Designing a minibinder for a DUF1488 domain-containing protein

The target is a DUF1488 domain-containing protein, or possibly one domain of it: MPLTSGRFIGHEQDRGIIQFSMHDGAKEIPCAISTSAMDDLERGPQTRPEHREAQFTRLRDRIETRAASKYSACEFEGTPPGIVLRSIDFRG

The starting design is a 79-residue minibinder: NPVERVKQAIRRFLRRPRRSRRGRGRFSSEEDLRQYLNLVADNAADIAASPEASAEERRLARLLLRLVAAEREYWARQQ

In silico complex, binder last:
């Protein structure tokens, strides 16, 4: 089933991740992407924390496309279980 | 390749470690396991019921559902 867009949730600075959601129909799927993965996607210097939401918004199509592919492959992890994206997920 | 994606989901499921966490994480690990199994089962059930899926995709999805059921029973016996 294809995922649809959800919401930016927040920046968890201690873990270096951005939390966001996606939807499979009425079901909300917890998702995360590492801040290093986002910086790698833009090939830029380390983004300041206050700019992470704007960064996520710029990258949203690529982030959500990759999350959907991991979802369809049942690549679930985390607490609670969901989709976690790291730099390796965008290499290749 | 939709058939290969279901095969990979099966392989990933079979490689998942069964070790439970100890101490404080043990109860959270059981809830995380239950939620994980629910996600896998929901995905597989959608494929198995999809008229757009090939017969092989549906067959593999039903296999994955049986694997989830066996894992649920295994963990039920650990109680």
């Amino acid at each position: 089933m294809p995922l649809t867009s959800g919401r930016f949730i927040g920046h968890e600075q201690d873990r270096g991740i951005i939390q966001f959601s996606m939807h499979d129909g009425a079901k909300e799927i917890p998702c995360a992407i590492s801040t290093s993965a986002m910086d790698d996607l833009e090939r830029g210097p380390q983004t300041r924390p206050e700019h992470r939401e704007a960064q996520f918004t710029r990258l949203r199509d690529r982030i959500e496309t990759r999350a959907a592919s991991k979802y369809s492959a049942c690549e679930f992890e985390g607490t609670p279980p969901g989709i976690v994206l790291r730099s390796i997920d965008f290499r290749g | 390749n939709p058939v290969e994606r279901v095969k990979q989901a099966i392989r990933r499921f079979l490689r998942r470690p069964r070790r439970s966490r100890r101490g404080r994480g043990r109860f959270s690990s059981e809830e995380d396991l239950r939620q994980y199994l629910n996600l896998v089962a929901d995905n597989a059930a959608d494929i198995a019921a999809s008229p757009e899926a090939s017969a092989e995709e549906r067959r593999l999805a039903r296999l994955l559902l049986r694997l989830v059921a066996a894992e649920r029973e295994y963990w039920a016996r650990q109680q």

All structures and outcomes here come from computed predictions, not from measurements.

The first variant carries N38E in the binder's helix 2, where Asn38 has no lasting contact with the target. It is a keeper, predicted to bind better, and becomes the best design so far. Glu38 forms a salt bridge with target Lys27, and this pairing of opposite charges probably explains the gain, although binder Asp32 loses contact with target Pro81.

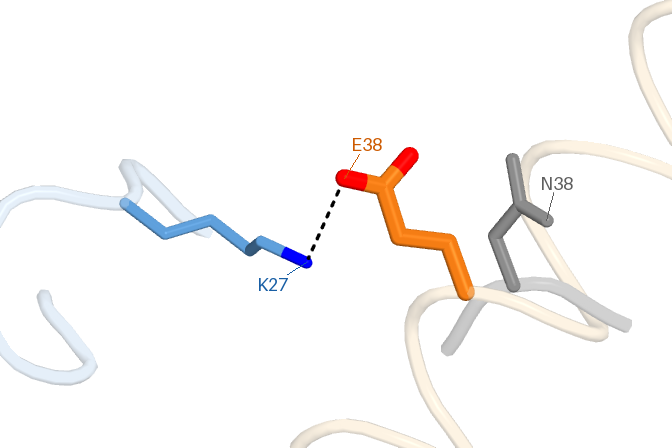
N38E beside target Lys27, with the old side chain gray, the new one orange and the target blue. These views use one predicted model apiece and draw its polar contacts as dashes; a bond that most other predictions lack is treated as absent in the text.

Next come R12M, E38Q and D42Y together. In helix 1, Arg12 hydrogen-bonds to the backbone of target Ala73 and pairs with target Glu75, while Glu38 and Asp42 in helix 2 pair with target Lys27. The short version: binding is predicted to be far worse. No reliable binding arrangement emerges, plausibly because those salt bridges are removed, but no single mutation can be blamed.

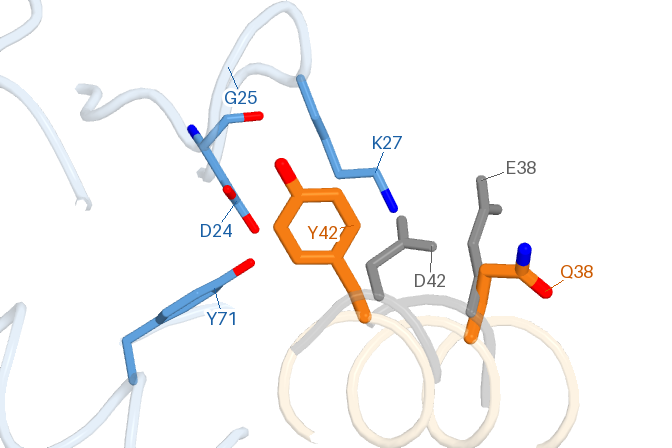
D42Y and E38Q overlaid on the earlier pose, near target Asp24, Lys27 and Tyr71.

R5Q changes a helix 1 arginine that hydrogen-bonds to target Ser72 and lies against it and Ala73. The modelled complex binds far less tightly than the best design so far. The binder's placement becomes uncertain, which suggests that this particular design depends on those contacts.

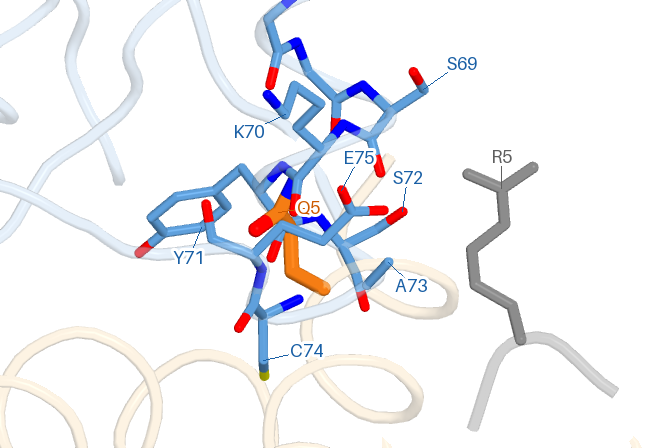
R5Q overlaid on the earlier pose, near target Ser72 and Ala73.

L39W replaces a helix 2 leucine resting on target Phe76 and Pro81. Upon this mutation, the complex is predicted to form far less readily. There is no clear docking position. Tryptophan is hydrophobic too, but its double ring is probably too large here.

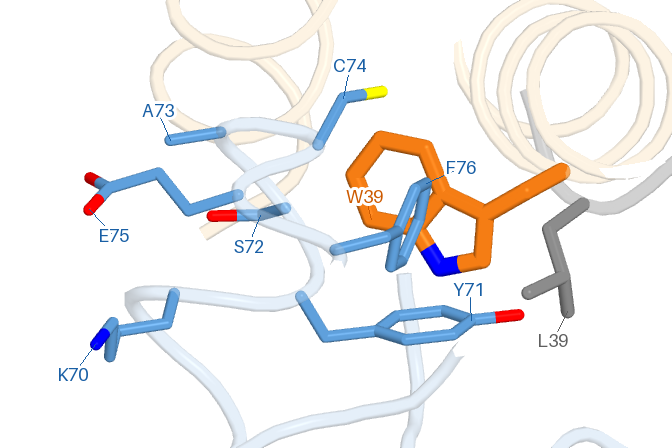
L39W overlaid on the earlier pose, near target Tyr71 and Phe76.

A9Y alters helix 1 where Ala9 touches target Cys74. In simulations of the complex, the variant binds far less favorably than the best design so far. It finds no dependable fit, perhaps because a gap suited to a methyl group cannot hold an aromatic ring.

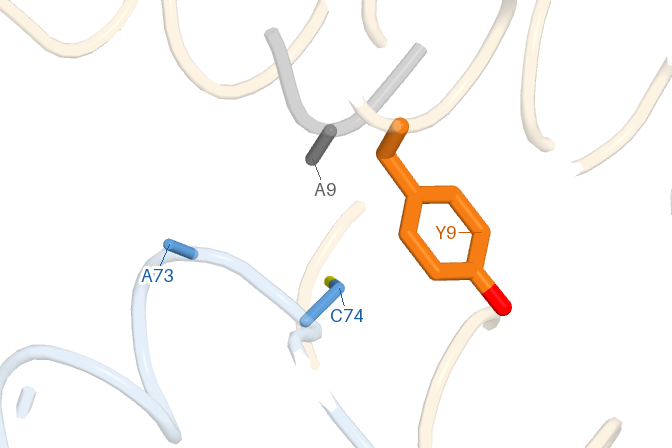
A9Y with target Ala73 and Cys74.

L39F returns to the leucine against target Phe76 and Pro81. This variant is one to drop, predicted to bind far worse. Its position on the target is unresolved. As with tryptophan, a rigid ring seems a poor substitute for leucine's branched shape.

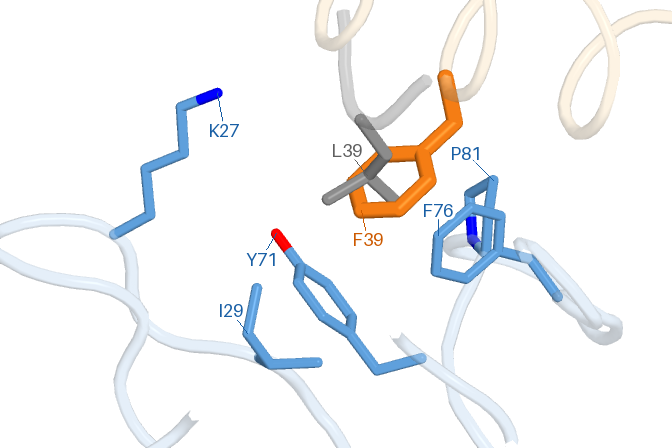
L39F with target Ile29, Tyr71, Phe76 and Pro81.

A9D puts an acid in place of the alanine touching target Cys74. In short, expect far worse binding. The model cannot place the binder with confidence. Aspartate is larger than alanine and costly to remove from water, so this spot probably needs something small and nonpolar.

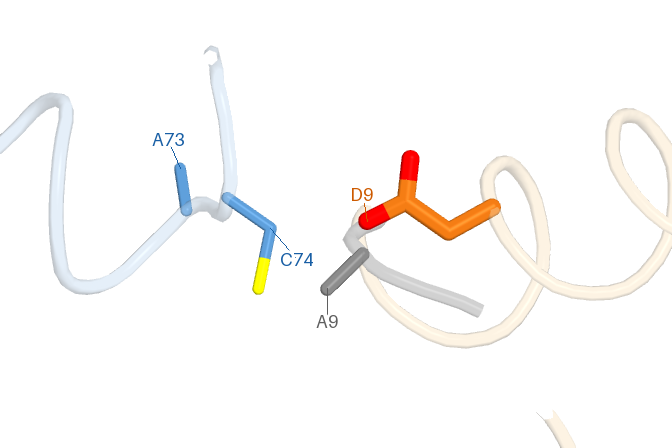
A9D overlaid on the earlier pose, near target Ala73 and Cys74.

R5D, E38L and L39V arrive together. On the target, the old residues touch Ser72 and Ala73 (from Arg5), Lys27 (from Glu38), and Phe76 and Pro81 (from Leu39). The predicted complex is far less tight than that of the best design so far. No trustworthy arrangement appears. The charge reversal, the lost salt bridge and the shorter hydrophobic side chain could each contribute.

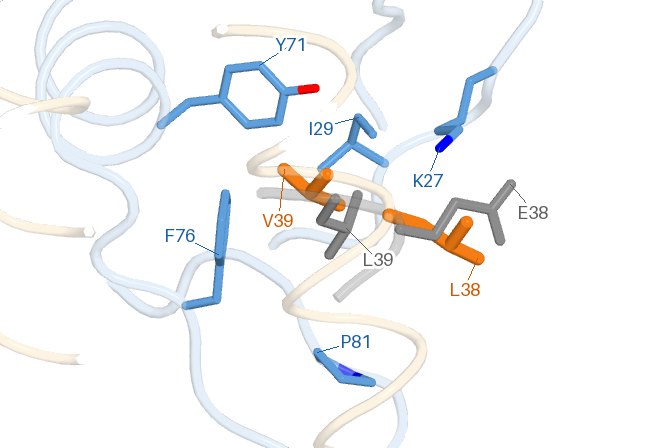
L39V and E38L overlaid on the earlier pose, near target Lys27, Phe76 and Pro81.

N43A trims a helix 2 asparagine that hydrogen-bonds to the backbone of target Tyr71 and touches target Cys74. With this mutation, the complex is predicted to form far more readily, and N43A joins N38E in the best design so far. Ala43 sits against target Tyr71, and binder Ala9, Asp32 and Leu39 gain contacts with target Ala73, Pro81 and Ile29, respectively. A small, helix-favoring residue probably lets the surfaces settle closer, outweighing the lost hydrogen bond.

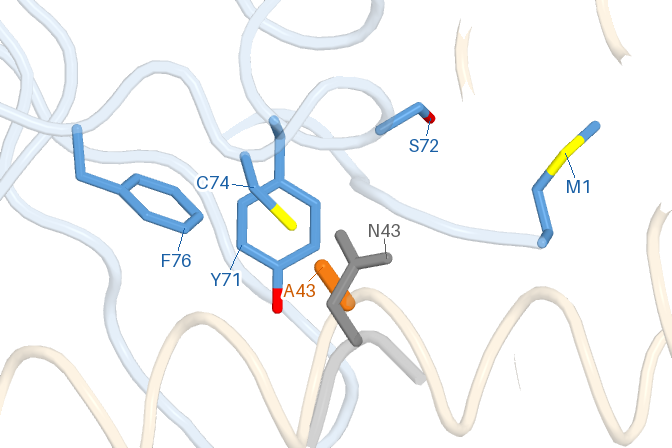
N43A with target Tyr71, Cys74 and Phe76.

V40H replaces a helix 2 valine nestled against target Cys74 and Phe76. In simulations, the variant binds far less favorably than the best design so far. It has no well-defined binding mode, probably because histidine is too bulky and polar for this hydrophobic patch.

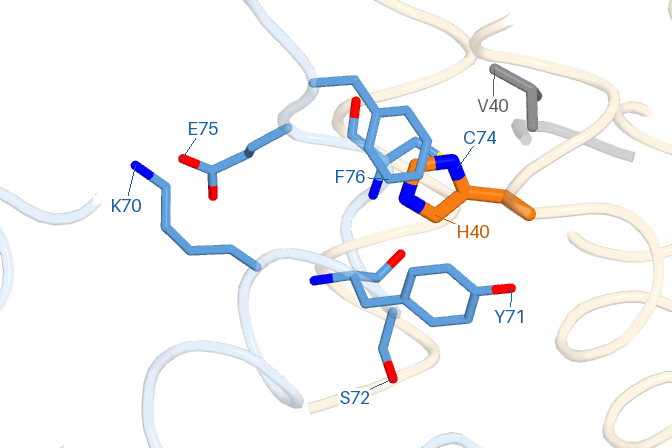
V40H overlaid on the earlier pose, near target Cys74 and Phe76.

Q78F lies in helix 3, where Gln78 makes no regular contact with the target. The variant is dropped, with far worse predicted binding. The docking becomes unreliable, and the contacts do not explain why.

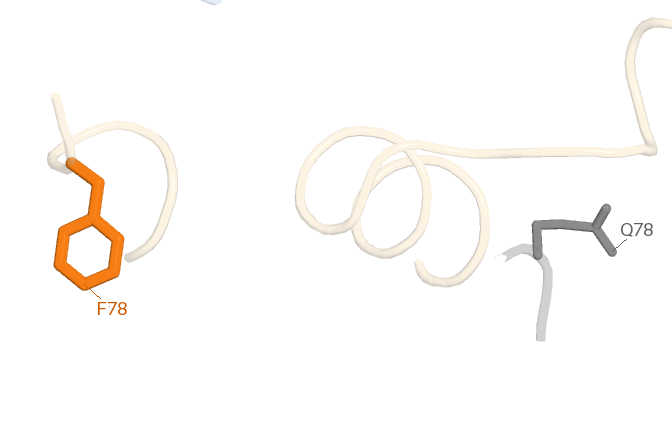
Q78F overlaid on the earlier pose, with no target residue close enough to draw.

P51G changes a binder loop proline that has no persistent target contact. The short version: likely no change in predicted binding. Glycine does not engage the target either, which may be why the swap matters little. It is not carried forward.

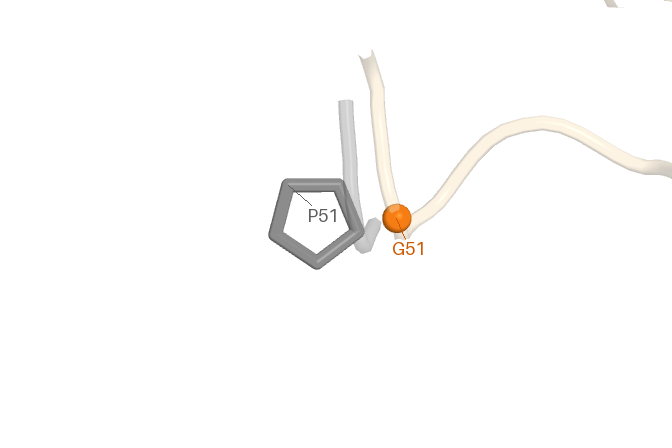
P51G, with no target residue close enough to draw.

D46F removes a helix 2 aspartate that sits near a like charge, target Asp24. The computed complex binds far less tightly than the best design so far. No convincing fit is found. Any relief of repulsion seems to be outweighed, perhaps by the ring's bulk or the loss of a polar group.

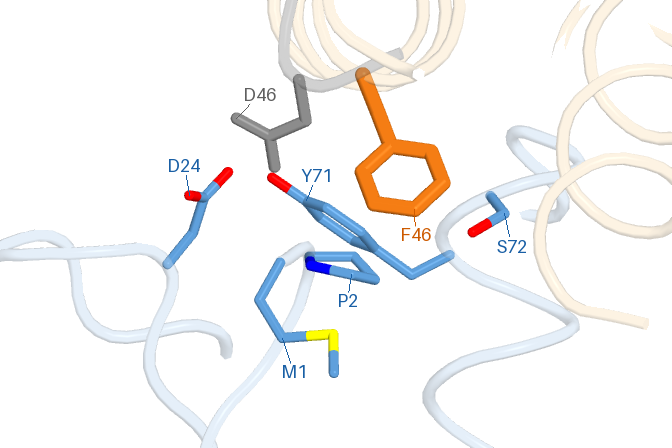
D46F overlaid on the earlier pose, near target Met1 and Asp24.

A43L enlarges the helix 2 alanine lying against target Tyr71. Upon this change, the complex is expected to form far less readily. The binder has no settled position. Since alanine outperforms both asparagine and leucine, small size is probably what counts here.

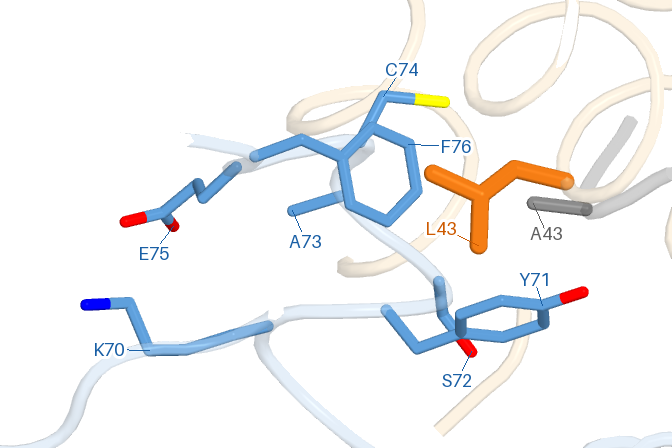
A43L overlaid on the earlier pose, near target Tyr71, Cys74 and Phe76.

Another variant combines R12N, Q35F and D46Y. Binder Arg12 engages target Ala73 and Glu75, Gln35 in helix 2 touches target Pro81, and Asp46 lies near target Asp24. In simulations, binding is far less favorable than for the best design so far. The complex is poorly defined. Losing arginine's reach and charge may matter, as may either new ring, but the effects cannot be separated.

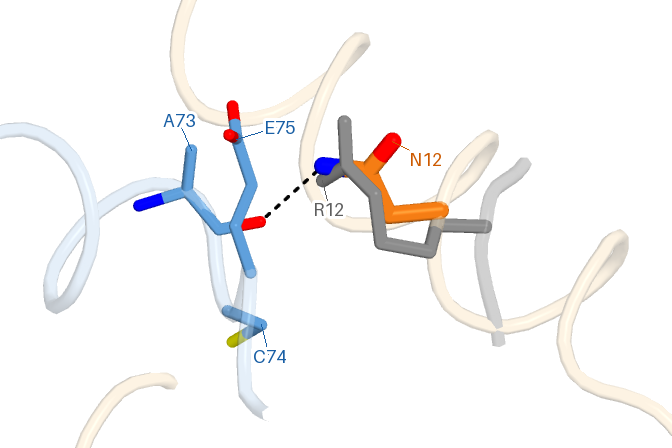
R12N with target Ala73, Cys74 and Glu75.

V40Y revisits the valine against target Cys74 and Phe76. This variant is discarded, as it is predicted to bind far worse. Tyr40 touches the same residues, but the binder shifts. Its Arg5 moves from target Ser72 and Ala73 to Cys74, and its Ala9 leaves target Ala73. New hydrogen bonds, from binder Tyr36 to the backbone of target Gly78 and from the backbone of binder Glu38 to target Lys27, do not compensate. The large ring probably levers the binder out of position.

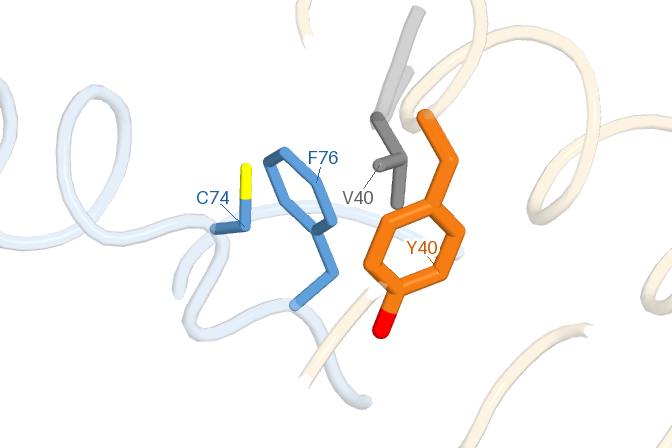
V40Y with target Cys74 and Phe76.

R5Q, R22Q and D42L come together. In helix 1, Arg5 touches target Ser72 and Ala73, while Arg22 has no stable target contact. In helix 2, Asp42 lies against target Lys27 and forms a salt bridge with it. The modelled complex binds more tightly than the best design so far, and all three mutations are kept. Neither glutamine holds a target contact, Leu42 rests on target Lys27, and binder Glu38 now lies against that lysine too. Leucine may suit the lysine's hydrocarbon stem while Glu38 pairs with its charge, but no mutation can be credited alone. R5Q, harmful by itself earlier, is tolerated here, possibly because of N43A or the accompanying changes.

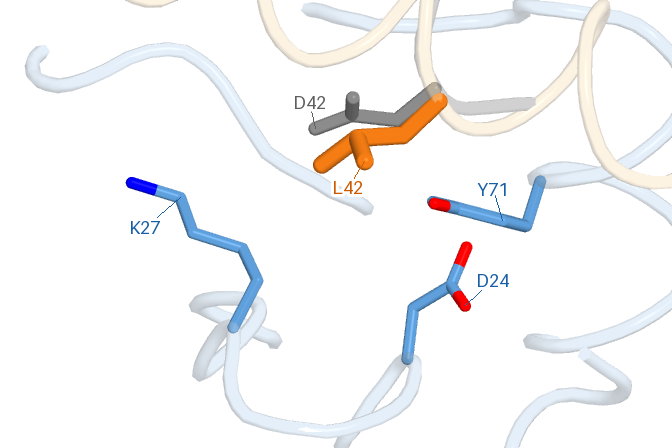
D42L with target Asp24, Lys27 and Tyr71.

P17T replaces a helix 1 proline with no consistent target contact. Upon this mutation, the complex is predicted to form more readily, and P17T is carried forward. Thr17 also stays off the interface, but binder Gln35 gains a hydrogen bond to the backbone of target Pro81, while binder Phe27 loses contact with that residue. The effect is presumably indirect, perhaps because removing proline relaxes the helix.

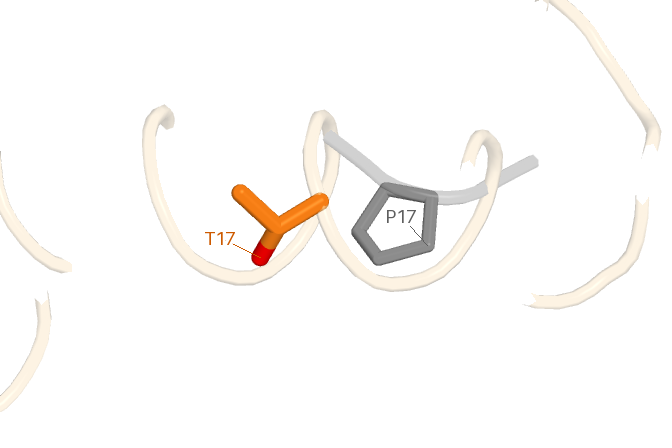
P17T, with no target residue close enough to draw.

L39I, L42P and D46N all fall in helix 2. Leu39 touches target Ile29, Phe76 and Pro81, and Leu42 touches target Lys27. Asp46 lies against target Met1 and hydrogen-bonds to its backbone, close to target Asp24. In simulations, the variant binds far less favorably than the best design so far. No secure placement results. Proline may disrupt the helix, though the other mutations could also contribute.

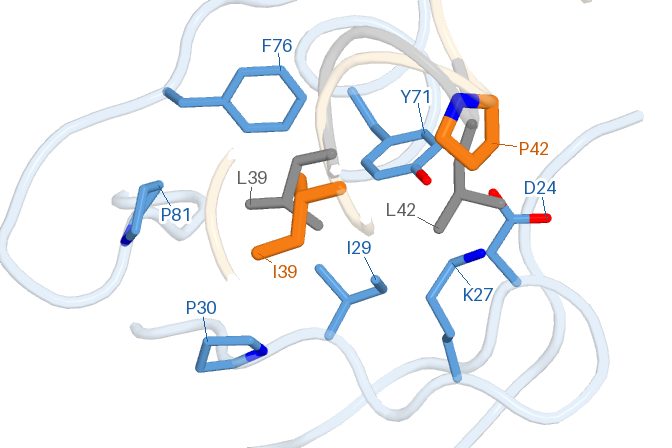
L39I and L42P with target Lys27, Ile29, Phe76 and Pro81.

The best design overall carries R5Q, P17T, R22Q, N38E, D42L and N43A. It is predicted to bind far better than the starting design, with a confidently modelled interface.

Its sequence is: NPVEQVKQAIRRFLRRTRRSRQGRGRFSSEEDLRQYLELVALAAADIAASPEASAEERRLARLLLRLVAAEREYWARQQ

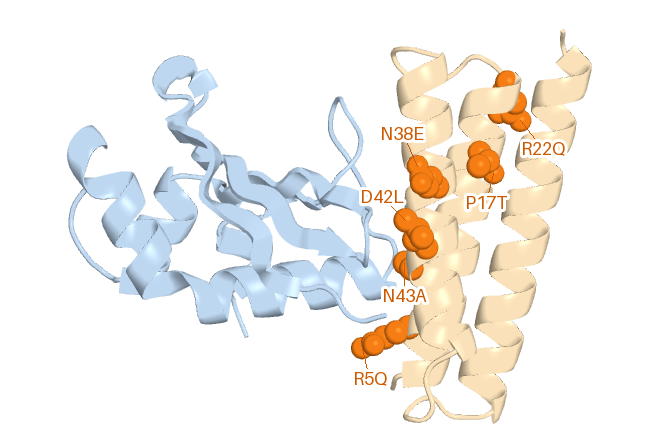
The final complex, with the target pale blue, the binder pale orange and side chains that differ from the start as orange spheres.

The predictions favor a binder whose helix 2 fits closely against the target's hydrophobic surface. That means a small alanine at 43 against target Tyr71, a compact valine at 40 against target Phe76, and leucine at 39 among target Ile29, Phe76 and Pro81. Binder Asp32, Gln35 and Tyr36 also gather around target Pro81, though none is tested alone. In helix 1, the predictions favor a small alanine at 9 against target Ala73 and Cys74. Binder Arg12 reaches target Ala73 and Glu75, but the case for keeping it rests on combined mutations.

Around this core, they favor glutamate at 38 to pair with target Lys27, accept leucine at 42 beside it, and prefer aspartate to phenylalanine at 46, near target Met1. Away from the interface, they prefer threonine to proline at 17 and glutamine to phenylalanine at 78. Above all, they argue against rings at binder positions 9, 39 and 40, an acid at 9, and a larger side chain at 43.